# Changing a minibinder's interface with a TrmB family regulator

The target was a TrmB family transcriptional regulator from Halobacteria.

Target sequence: MADLTDLGLSEYESRAYRGLLDVGPATANELSDASGVPMGRIYDVLGSIESQHLVRSQAASRPKKYVAVEPETALDRLLEDRKRELREEAEQYESVVDSLVRDLEGPPKPEEGFWTAEVGADGALDLLLERIAAAEESVDVVSGATSSSFDVRTASDDIADAISATLDRGADVRILLSPAAVEAYPDHGVSVADFGANDGFEVRVGDAVYGDVIVIDGTEVCVGFPNPVEPEEPFALIDLTDPAFAAQVVAEFERGWEAADAVADARADGGCP

Starting binder sequence: GSDSSESSRAQIRRRLLEILREVAEKFVEEVDEMEKDGKIDKEEKKEILEKLEDILDQFEAMLDKILNN

In silico complex, binder last:
């Protein structure tokens, strides 16, 4: 059962307010008798709930009488006060984060051969988004025939947001898709309106797609591992920092890229007259 | 001198396959737990593990393509 103390009132404040609902307009003495709030506390309690606009008083003469504000209005006031306090606290945390991001330097690059992995669809997606967001210079993407990006209706917005942020930092993004991926998703949310005008972004289609692989900054490789039961979902993501392996992945990417065709929504040739 | 590029590719291949085995072992542990909890039976577990083997084979083929150009 919900209680007024759940909205921040003390026990005595709750009793006082409920008491006024029960008896109607009352003096402090009458309310102390009706609510069980001690006479030594009743004036402080009434002052507190009056300052919160939960009760009103007739101040013109003695004895002063108090009346409860109707519950729908009083409860709404308590709720709005709590919401305001939470919003103010959230704004303070946001300010702290903004200051810390400005002051903290990014980590040193991991040593050659350092790797991590996440198992499970949510963990794999989170790691993917994290690593794309960390890119400083380049992101080369190969997306395989599993169509793992197909069943990411909500996640496709997250991926598009990560790509947009990467492009905004001045990094280049190249995406090599299989023909199956293009046929499944003719509108991938990376449309001309969002990315097509950015010289650092290009999508090509080719049959040299060898899996779900991402190279970040030419030194870091993410490999997607599809779910054996639900192949449209990722099962795991392996993240490896290894410049020698990344160089071999880039070489294979470049061969596929050179043989691939530009997607129709790529920047149109200057077809004016 | 020896041909260190061939040894380097073999070392990269071995390292990546070891990572893959560790990921696969985590998946097998999850499948084993599902069977113990009664969420799947032995036949369903067998089918899932066969699909995992197919995926591991596909990963190895991808790795060989990348490392062999």
């Amino acid at each position: 059962m919900a209680d007024l103390t759940d909205l921040g009132l003390s026990e005595y404040e709750s009793r006082a307010y409920r008491g006024l609902l029960d008896v109607g307009p009352a003096t402090a003495n009458e309310l102390s008798d009706a609510s069980g709030v001690p006479m030594g506390r009743i004036y402080d309690v009434l002052g507190s709930i009056e300052s919160q606009h939960l009760v009103r008083s007739q101040a013109a003469s003695r004895p002063k009488k108090y009346v409860a504000v109707e519950p729908e209005t009083a409860l709404d006031r308590l709720l709005e006060d709590r919401k305001r306090e939470l919003r103010e606290e959230a704004e303070q945390y946001e300010s702290v984060v903004d200051s810390l991001v400005r002051d903290l330097e990014g980590p040193p690059k991991p040593e050659e051969g350092f790797w991590t992995a996440e198992v499970g669809a949510d963990g794999a997606l989170d790691l993917l988004l994290e690593r794309i967001a960390a890119a400083e210079e380049s992101v080369d993407v190969v997306s395989g025939a599993t169509s793992s990006s197909f069943d990411v209706r909500t996640a496709s917005d997250d991926i598009a947001d990560a790509i947009s942020a990467t492009l905004d930092r001045g990094a280049d993004v190249r995406i090599l898709l299989s023909p199956a991926a293009v046929e499944a998703y003719p509108d991938h949310g990376v449309s001309v309106a969002d990315f097509g005008a950015n010289d650092g972004f290009e999508v090509r289609v080719g049959d040299a797609v060898y899996g779900d692989v991402i190279v970040i900054d030419g030194t870091e490789v993410c490999v997607g591992f599809p779910n054996p039961v639900e192949p449209e979902e990722p099962f795991a993501l392996i993240d490896l920092t290894d410049p020698a392996f990344a160089a071999q992945v880039v070489a294979e990417f470049e061969r596929g890229w050179e043989a691939a065709d530009a997607v129709a929504d790529a920047r149109a040739d200057g077809g004016c007259p | 001198g020896s041909d260190s590029s061939e040894s380097s590719r073999a070392q990269i291949r071995r390292r990546l396959l070891e990572i893959l085995r560790e990921v696969a072992e985590k998946f097998v542990e999850e499948v084993d737990e599902m069977e113990k909890d009664g969420k799947i039976d032995k036949e369903e577990k067998k089918e899932i593990l066969e699909k995992l083997e197919d995926i591991l084979d596909q990963f190895e083929a991808m790795l060989d393509k990348i490392l062999n150009n």

Nothing here was measured: every structure and every effect on binding is a prediction.

Trial 1. Arg15→Tyr + Phe27→Trp altered the binder's first helix. Arg15 had formed a salt bridge with target Asp242, and Phe27 had rested against target Pro228 and Phe235. The prediction was about level with the starting design, which remained the incumbent. The variant could not be placed on the target with confidence, so what either new ring did was unknown.

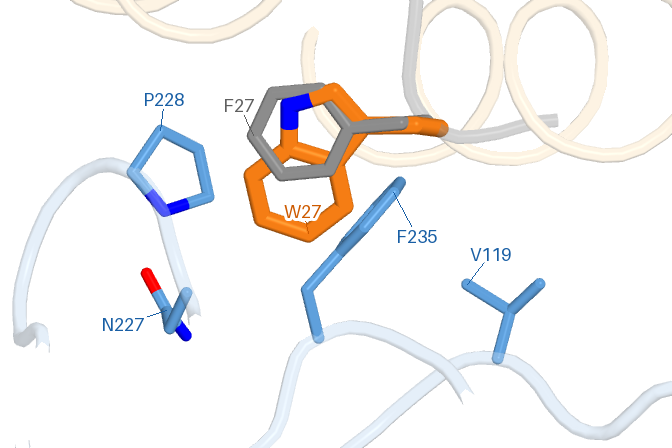
Binder Phe27→Trp, with the old side chain in gray, the new one in orange, and target Val119, Asn227, Pro228 and Phe235 in blue. Throughout, dashed lines are the polar contacts of just the one model drawn; the text goes by what most predictions agree on, which may be fewer bonds.

Trial 2. Arg9→Tyr + Asn69→Trp replaced two peripheral binder residues. Arg9, in the first helix, had only grazed target Gln248, while the terminal Asn69 had brushed target Glu252 and Arg255. Predicted binding was essentially unchanged, and neither change was kept. Again there was no reliable model of the complex to interpret.

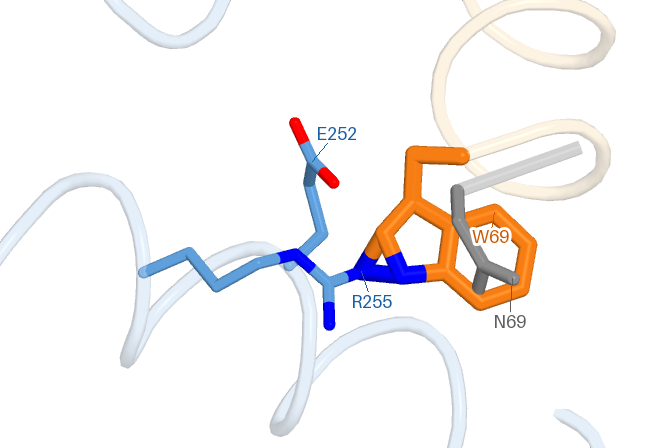
Binder Asn69→Trp beside target Glu252 and Arg255.

Trial 3. Lys65→Arg exchanged one positive side chain for another in the binder's second helix, where the lysine had lain against target Glu252. The variant was predicted to bind more tightly and became the incumbent. Arg65 kept that contact, formed a salt bridge with the same glutamate and also reached target Tyr210. Its broad, flat guanidinium group probably suited a site offering both a carboxylate and an aromatic ring.

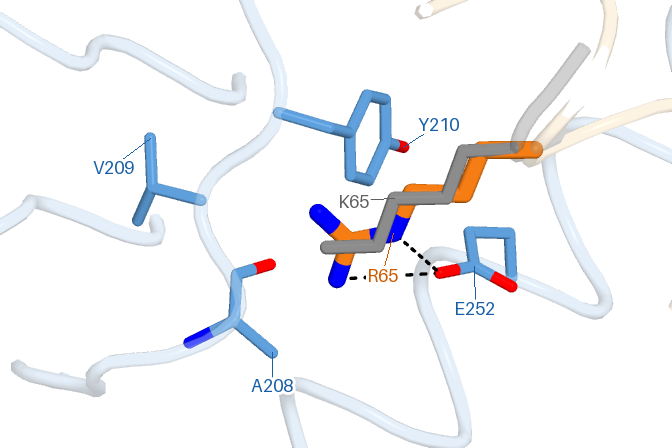
Binder Lys65→Arg with target Ala208, Val209, Tyr210 and Glu252.

Trial 4. Glu22→Gln removed a charge from the binder's first helix, at a residue that had leaned on target Trp115. Expected affinity hardly moved, and the incumbent stayed. Gln22 met the same tryptophan, suggesting that this contact depended more on the shape the two side chains share than on charge.

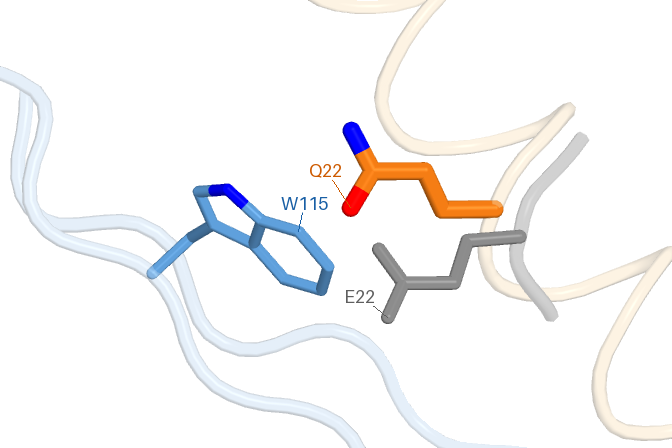
Binder Glu22→Gln next to target Trp115.

Trial 5. Glu22→Gln + Glu30→Thr combined that change with another farther along the helix. Binder Glu22 had touched target Trp115, while Glu30 had only skimmed target Val119 and Phe235. This pair came out behind in the prediction and was dropped. No trustworthy arrangement of the complex emerged to explain why. Since Gln22 alone had been neutral, suspicion fell on Thr30, a residue less favorable to helices, or on the removal of both charges together.

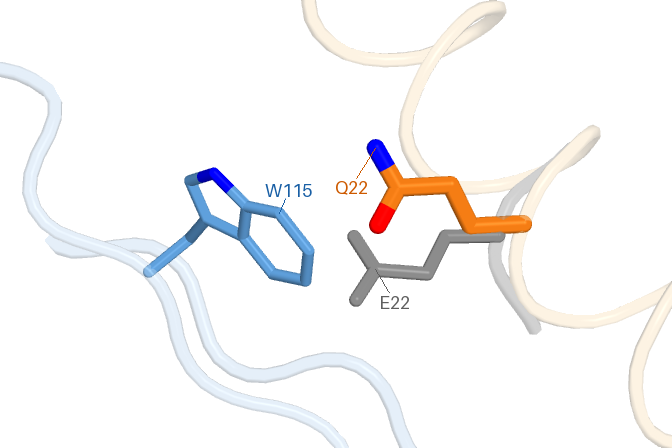
Binder Glu22→Gln, one of the paired changes, with target Trp115.

Trial 6. Ile12→Met + Phe27→Tyr changed two well-separated sites on the binder's first helix. In the incumbent, Ile12 had contacted target Phe245, and Phe27 had contacted target Pro228 and Phe235. The result was a large predicted gain, and both changes were carried forward. Met12 lay against target Ala244 as well as Phe245, while Tyr27 kept the old ring's partners and added target Val119. Elsewhere, binder Arg65 picked up target Ala208. A flexible methionine and a slightly longer aromatic side chain may each have fitted the nonpolar surface better, but their contributions could not be separated.

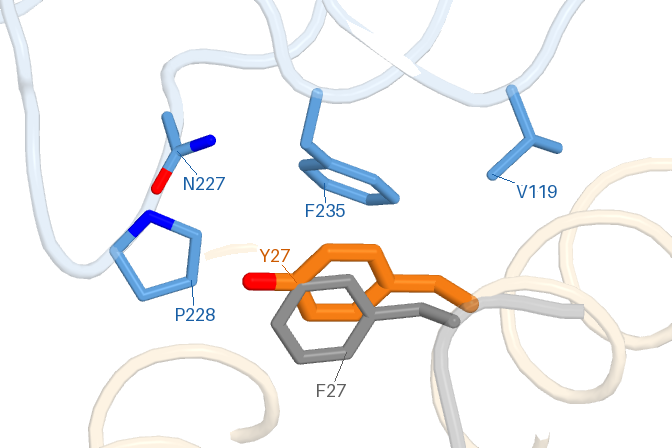
Binder Phe27→Tyr among target Val119, Asn227, Pro228 and Phe235.

Trial 7. Leu52→Ile + Ile55→Tyr reshaped adjacent turns of the binder's second helix. Leu52 had touched target Phe235, and Ile55 had covered target Phe225, Pro226 and Pro228. The modelled interface deteriorated, so the incumbent stood. Ile52 met target Pro228 instead of Phe235, Tyr55 held only Phe225 and Pro226, and binder Arg65 lost target Ala208. Tyrosine may have been too bulky for this proline-rich patch, although the new branching at position 52 could also have mattered.

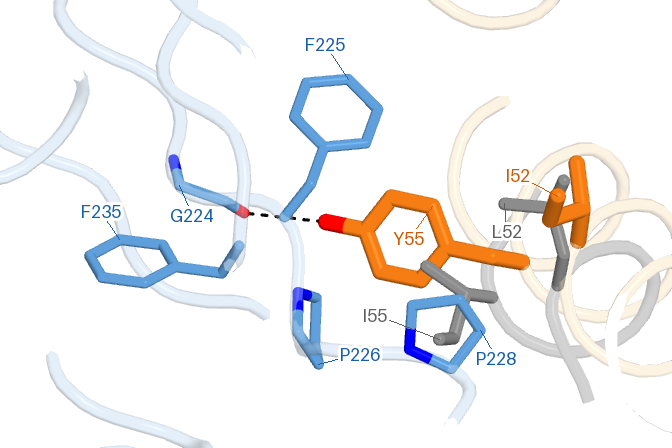
Binder Leu52→Ile + Ile55→Tyr with target Gly224, Phe225, Pro226, Pro228 and Phe235.

Trial 8. Met12→Lys put a positive charge where the binder's methionine had nestled against target Ala244 and Phe245. The change was expected to reduce affinity and was not kept. Lys12 retained Phe245 and formed a salt bridge with target Asp242, but binder Arg15 lost its own bridge to that aspartate. Binder Tyr27 gained a hydrogen bond to target Asn227 while leaving Val119, and binder Arg65 parted from target Ala208. The lysine apparently displaced an existing ion pair while giving up nonpolar contact, so a new salt bridge need not be a net addition.

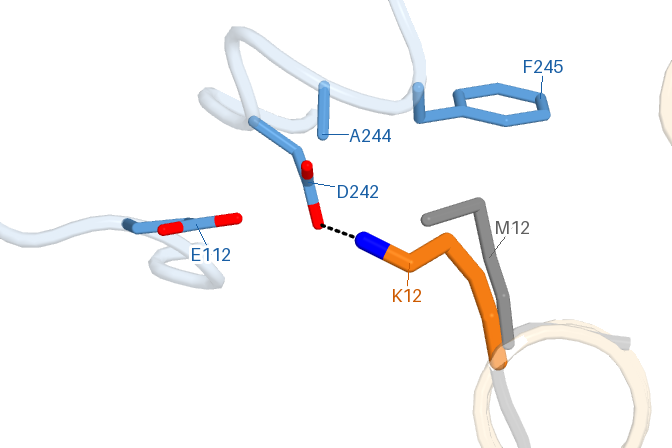
Binder Met12→Lys near target Glu112, Asp242, Ala244 and Phe245.

Trial 9. Ile19→Met + Ile55→Asn changed a residue in each binder helix. Ile19 had sat against target Trp115 and Ile238, and Ile55 against target Phe225, Pro226 and Pro228. Predicted to bind far more weakly, the variant was discarded. Met19 preserved both contacts, whereas Asn55 left Phe225 and scarcely reached the prolines. Binder Tyr27, Leu52 and Arg65 also lost contacts. A small polar amide facing a hydrophobic patch was the likelier cause, though it was not tested alone.

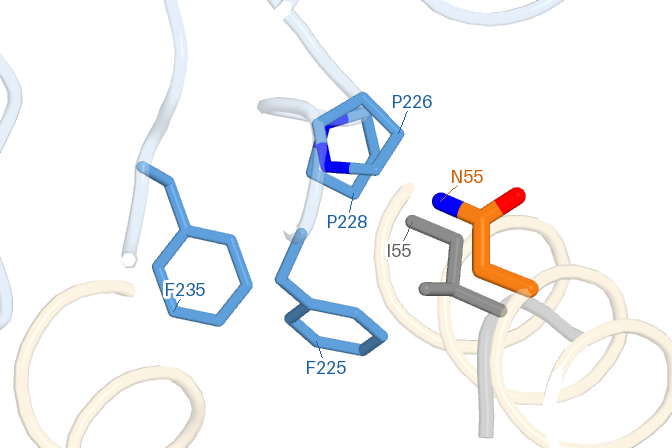
Binder Ile55→Asn with target Phe225, Pro226, Pro228 and Phe235.

Trial 10. Leu20→Phe + Ile55→Val enlarged a side chain on the binder's first helix and trimmed one on the second. Both old residues had touched target Phe225, with Ile55 also meeting Pro226 and Pro228. The pair came out far ahead in the prediction and gave the new incumbent. Phe20 reached target Val223 and Ile238, and Val55 kept all of the isoleucine's partners. The surroundings adjusted too: binder Val23 and Ala24 settled onto target Phe225, while some contacts lapsed, including that of binder Tyr27 with target Val119. Redistributing hydrophobic bulk may have seated the helices better, but neither change could be credited individually.

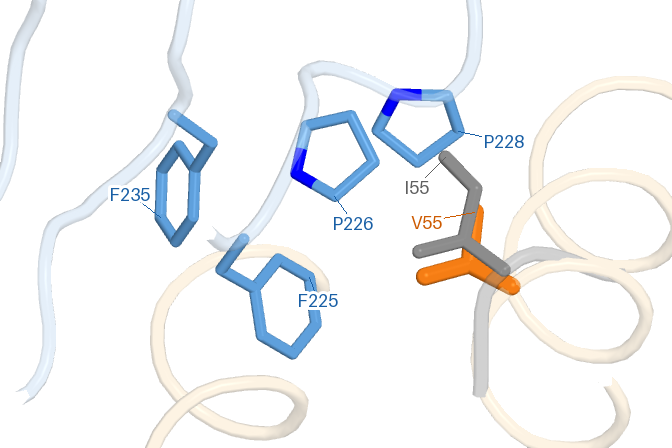
Binder Ile55→Val with target Phe225, Pro226, Pro228 and Phe235.

Trial 11. Tyr27→Gln removed the binder ring that had lain against target Pro228 and Phe235. A predicted loss followed, and tyrosine was retained. Gln27 still reached both partners, but binder Leu52 and Val55 came away from target Pro228, even as binder Phe59 gained target Pro226. An aromatic face probably supported this patch better than a narrow polar chain touching the same residues.

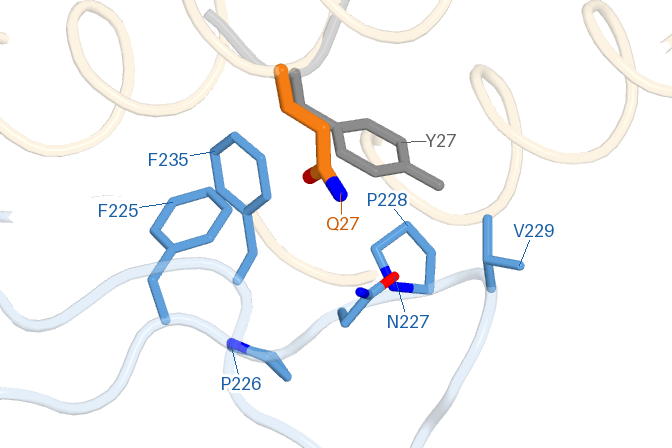
Binder Tyr27→Gln among target Phe225, Pro226, Asn227, Pro228, Val229 and Phe235.

Trial 12. Leu56→Ile altered a residue of the binder's second helix that had no persistent contact with the target. The modelled interface deteriorated sharply, leaving the incumbent in place. Ile56 made no lasting contact either, yet binder Phe20 shifted from target Val223 to Phe225, binder Val23 lost target Phe225 and Phe235, and binder Met62 gained target Val213 and Val223. Direct contacts at position 56 did not explain the result. Branching closer to the backbone may have disturbed how the binder's helices fitted together.

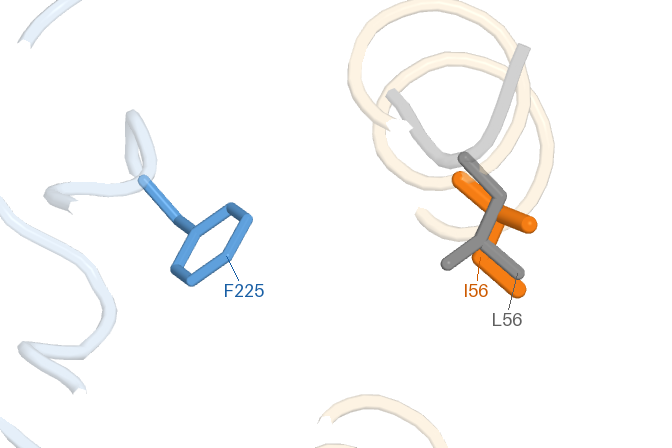
Binder Leu56→Ile shown with target Phe225.

Trial 13. Glu30→Met + Leu52→Tyr involved both binder helices. In the incumbent, Glu30 had rested on target Phe235, and Leu52 on target Phe225 and Pro228. Together the changes were expected to reduce affinity greatly, and neither was adopted. Met30 made only glancing contact with target Val119 and Phe235. Tyr52 abandoned the leucine's partners for Phe235, which binder Val23 and Lys26 no longer reached, and binder Ala24 lost target Phe225. The larger ring may have crowded its neighbors, though a contribution from Met30 could not be excluded.

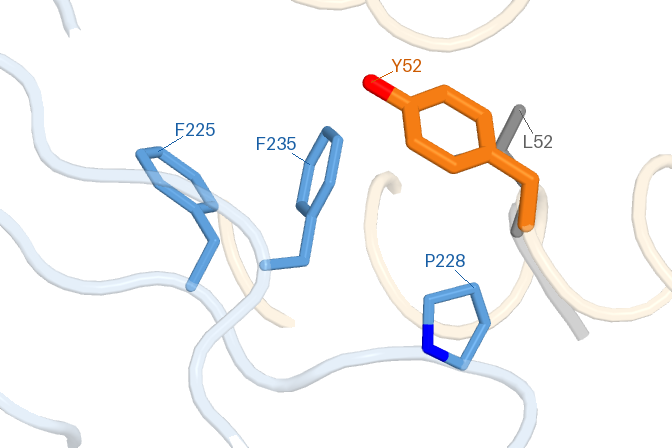
Binder Leu52→Tyr with target Phe225, Pro228 and Phe235.

Trial 14. Ala24→Thr + Lys51→Tyr added bulk to each binder helix. Ala24 had contacted target Phe225, and Lys51 had lain along target Pro228. The variant fell far behind in the prediction and was set aside. Tyr51 touched target Pro226, Pro228 and Phe235 and formed a hydrogen bond to the Pro226 backbone. However, Thr24 had no stable partner on the target, binder Val23 lost target Phe225, and binder Phe20 traded target Val223 and Ile238 for Phe225. Disruption of the central packing, by either change, seemed to outweigh the tyrosine's added contacts.

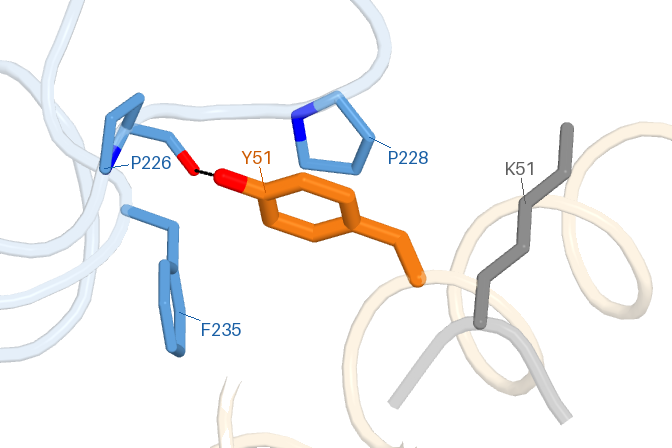
Binder Lys51→Tyr beside target Pro226, Pro228 and Phe235.

The best design overall came from trial 10 and carried Ile12→Met + Leu20→Phe + Phe27→Tyr + Ile55→Val + Lys65→Arg. It was predicted to bind far more tightly than the starting design, and its interface was modelled with confidence.

Final binder sequence: GSDSSESSRAQMRRRLLEIFREVAEKYVEEVDEMEKDGKIDKEEKKEILEKLEDVLDQFEAMLDRILNN

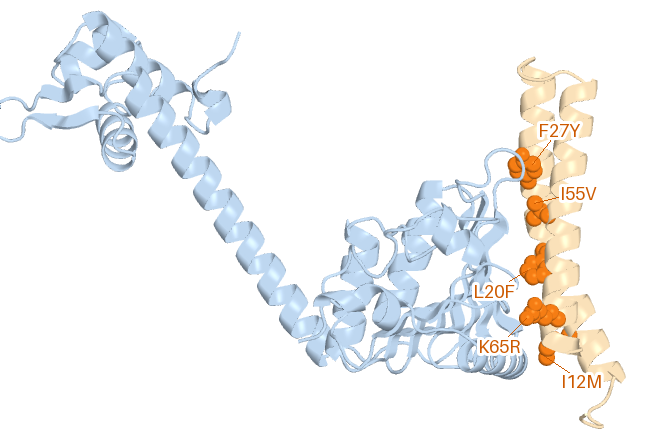
The whole final complex, with the target in pale blue, the binder in pale orange and the side chains that differ from the start as orange spheres.

Against this target, the predictions favored a largely hydrophobic face spread across two helices. At its center, binder Ile19, Phe20, Val23, Ala24 and Phe59 covered target Trp115, Val223, Phe225 and Ile238. The target patch around Pro226, Pro228 and Phe235 suited an aromatic residue at binder position 27 and aliphatic ones at 52 and 55. Nonpolar binder residues at 12, 16, 63, 66 and 67 surrounded target Phe245. Charge had its place at binder Arg15 and Arg65, paired with target Asp242 and Glu252 respectively, while position 22 tolerated either glutamate or glutamine.

The predictions disfavored a competing positive charge at binder position 12, glutamine in place of the ring at 27, and isoleucine at 56, even though that residue made no steady contact with the target. With less certainty, because the changes came in pairs, they also argued against replacing Glu30, enlarging Ala24, placing asparagine at 55, or introducing tyrosine at 51, 52 or 55.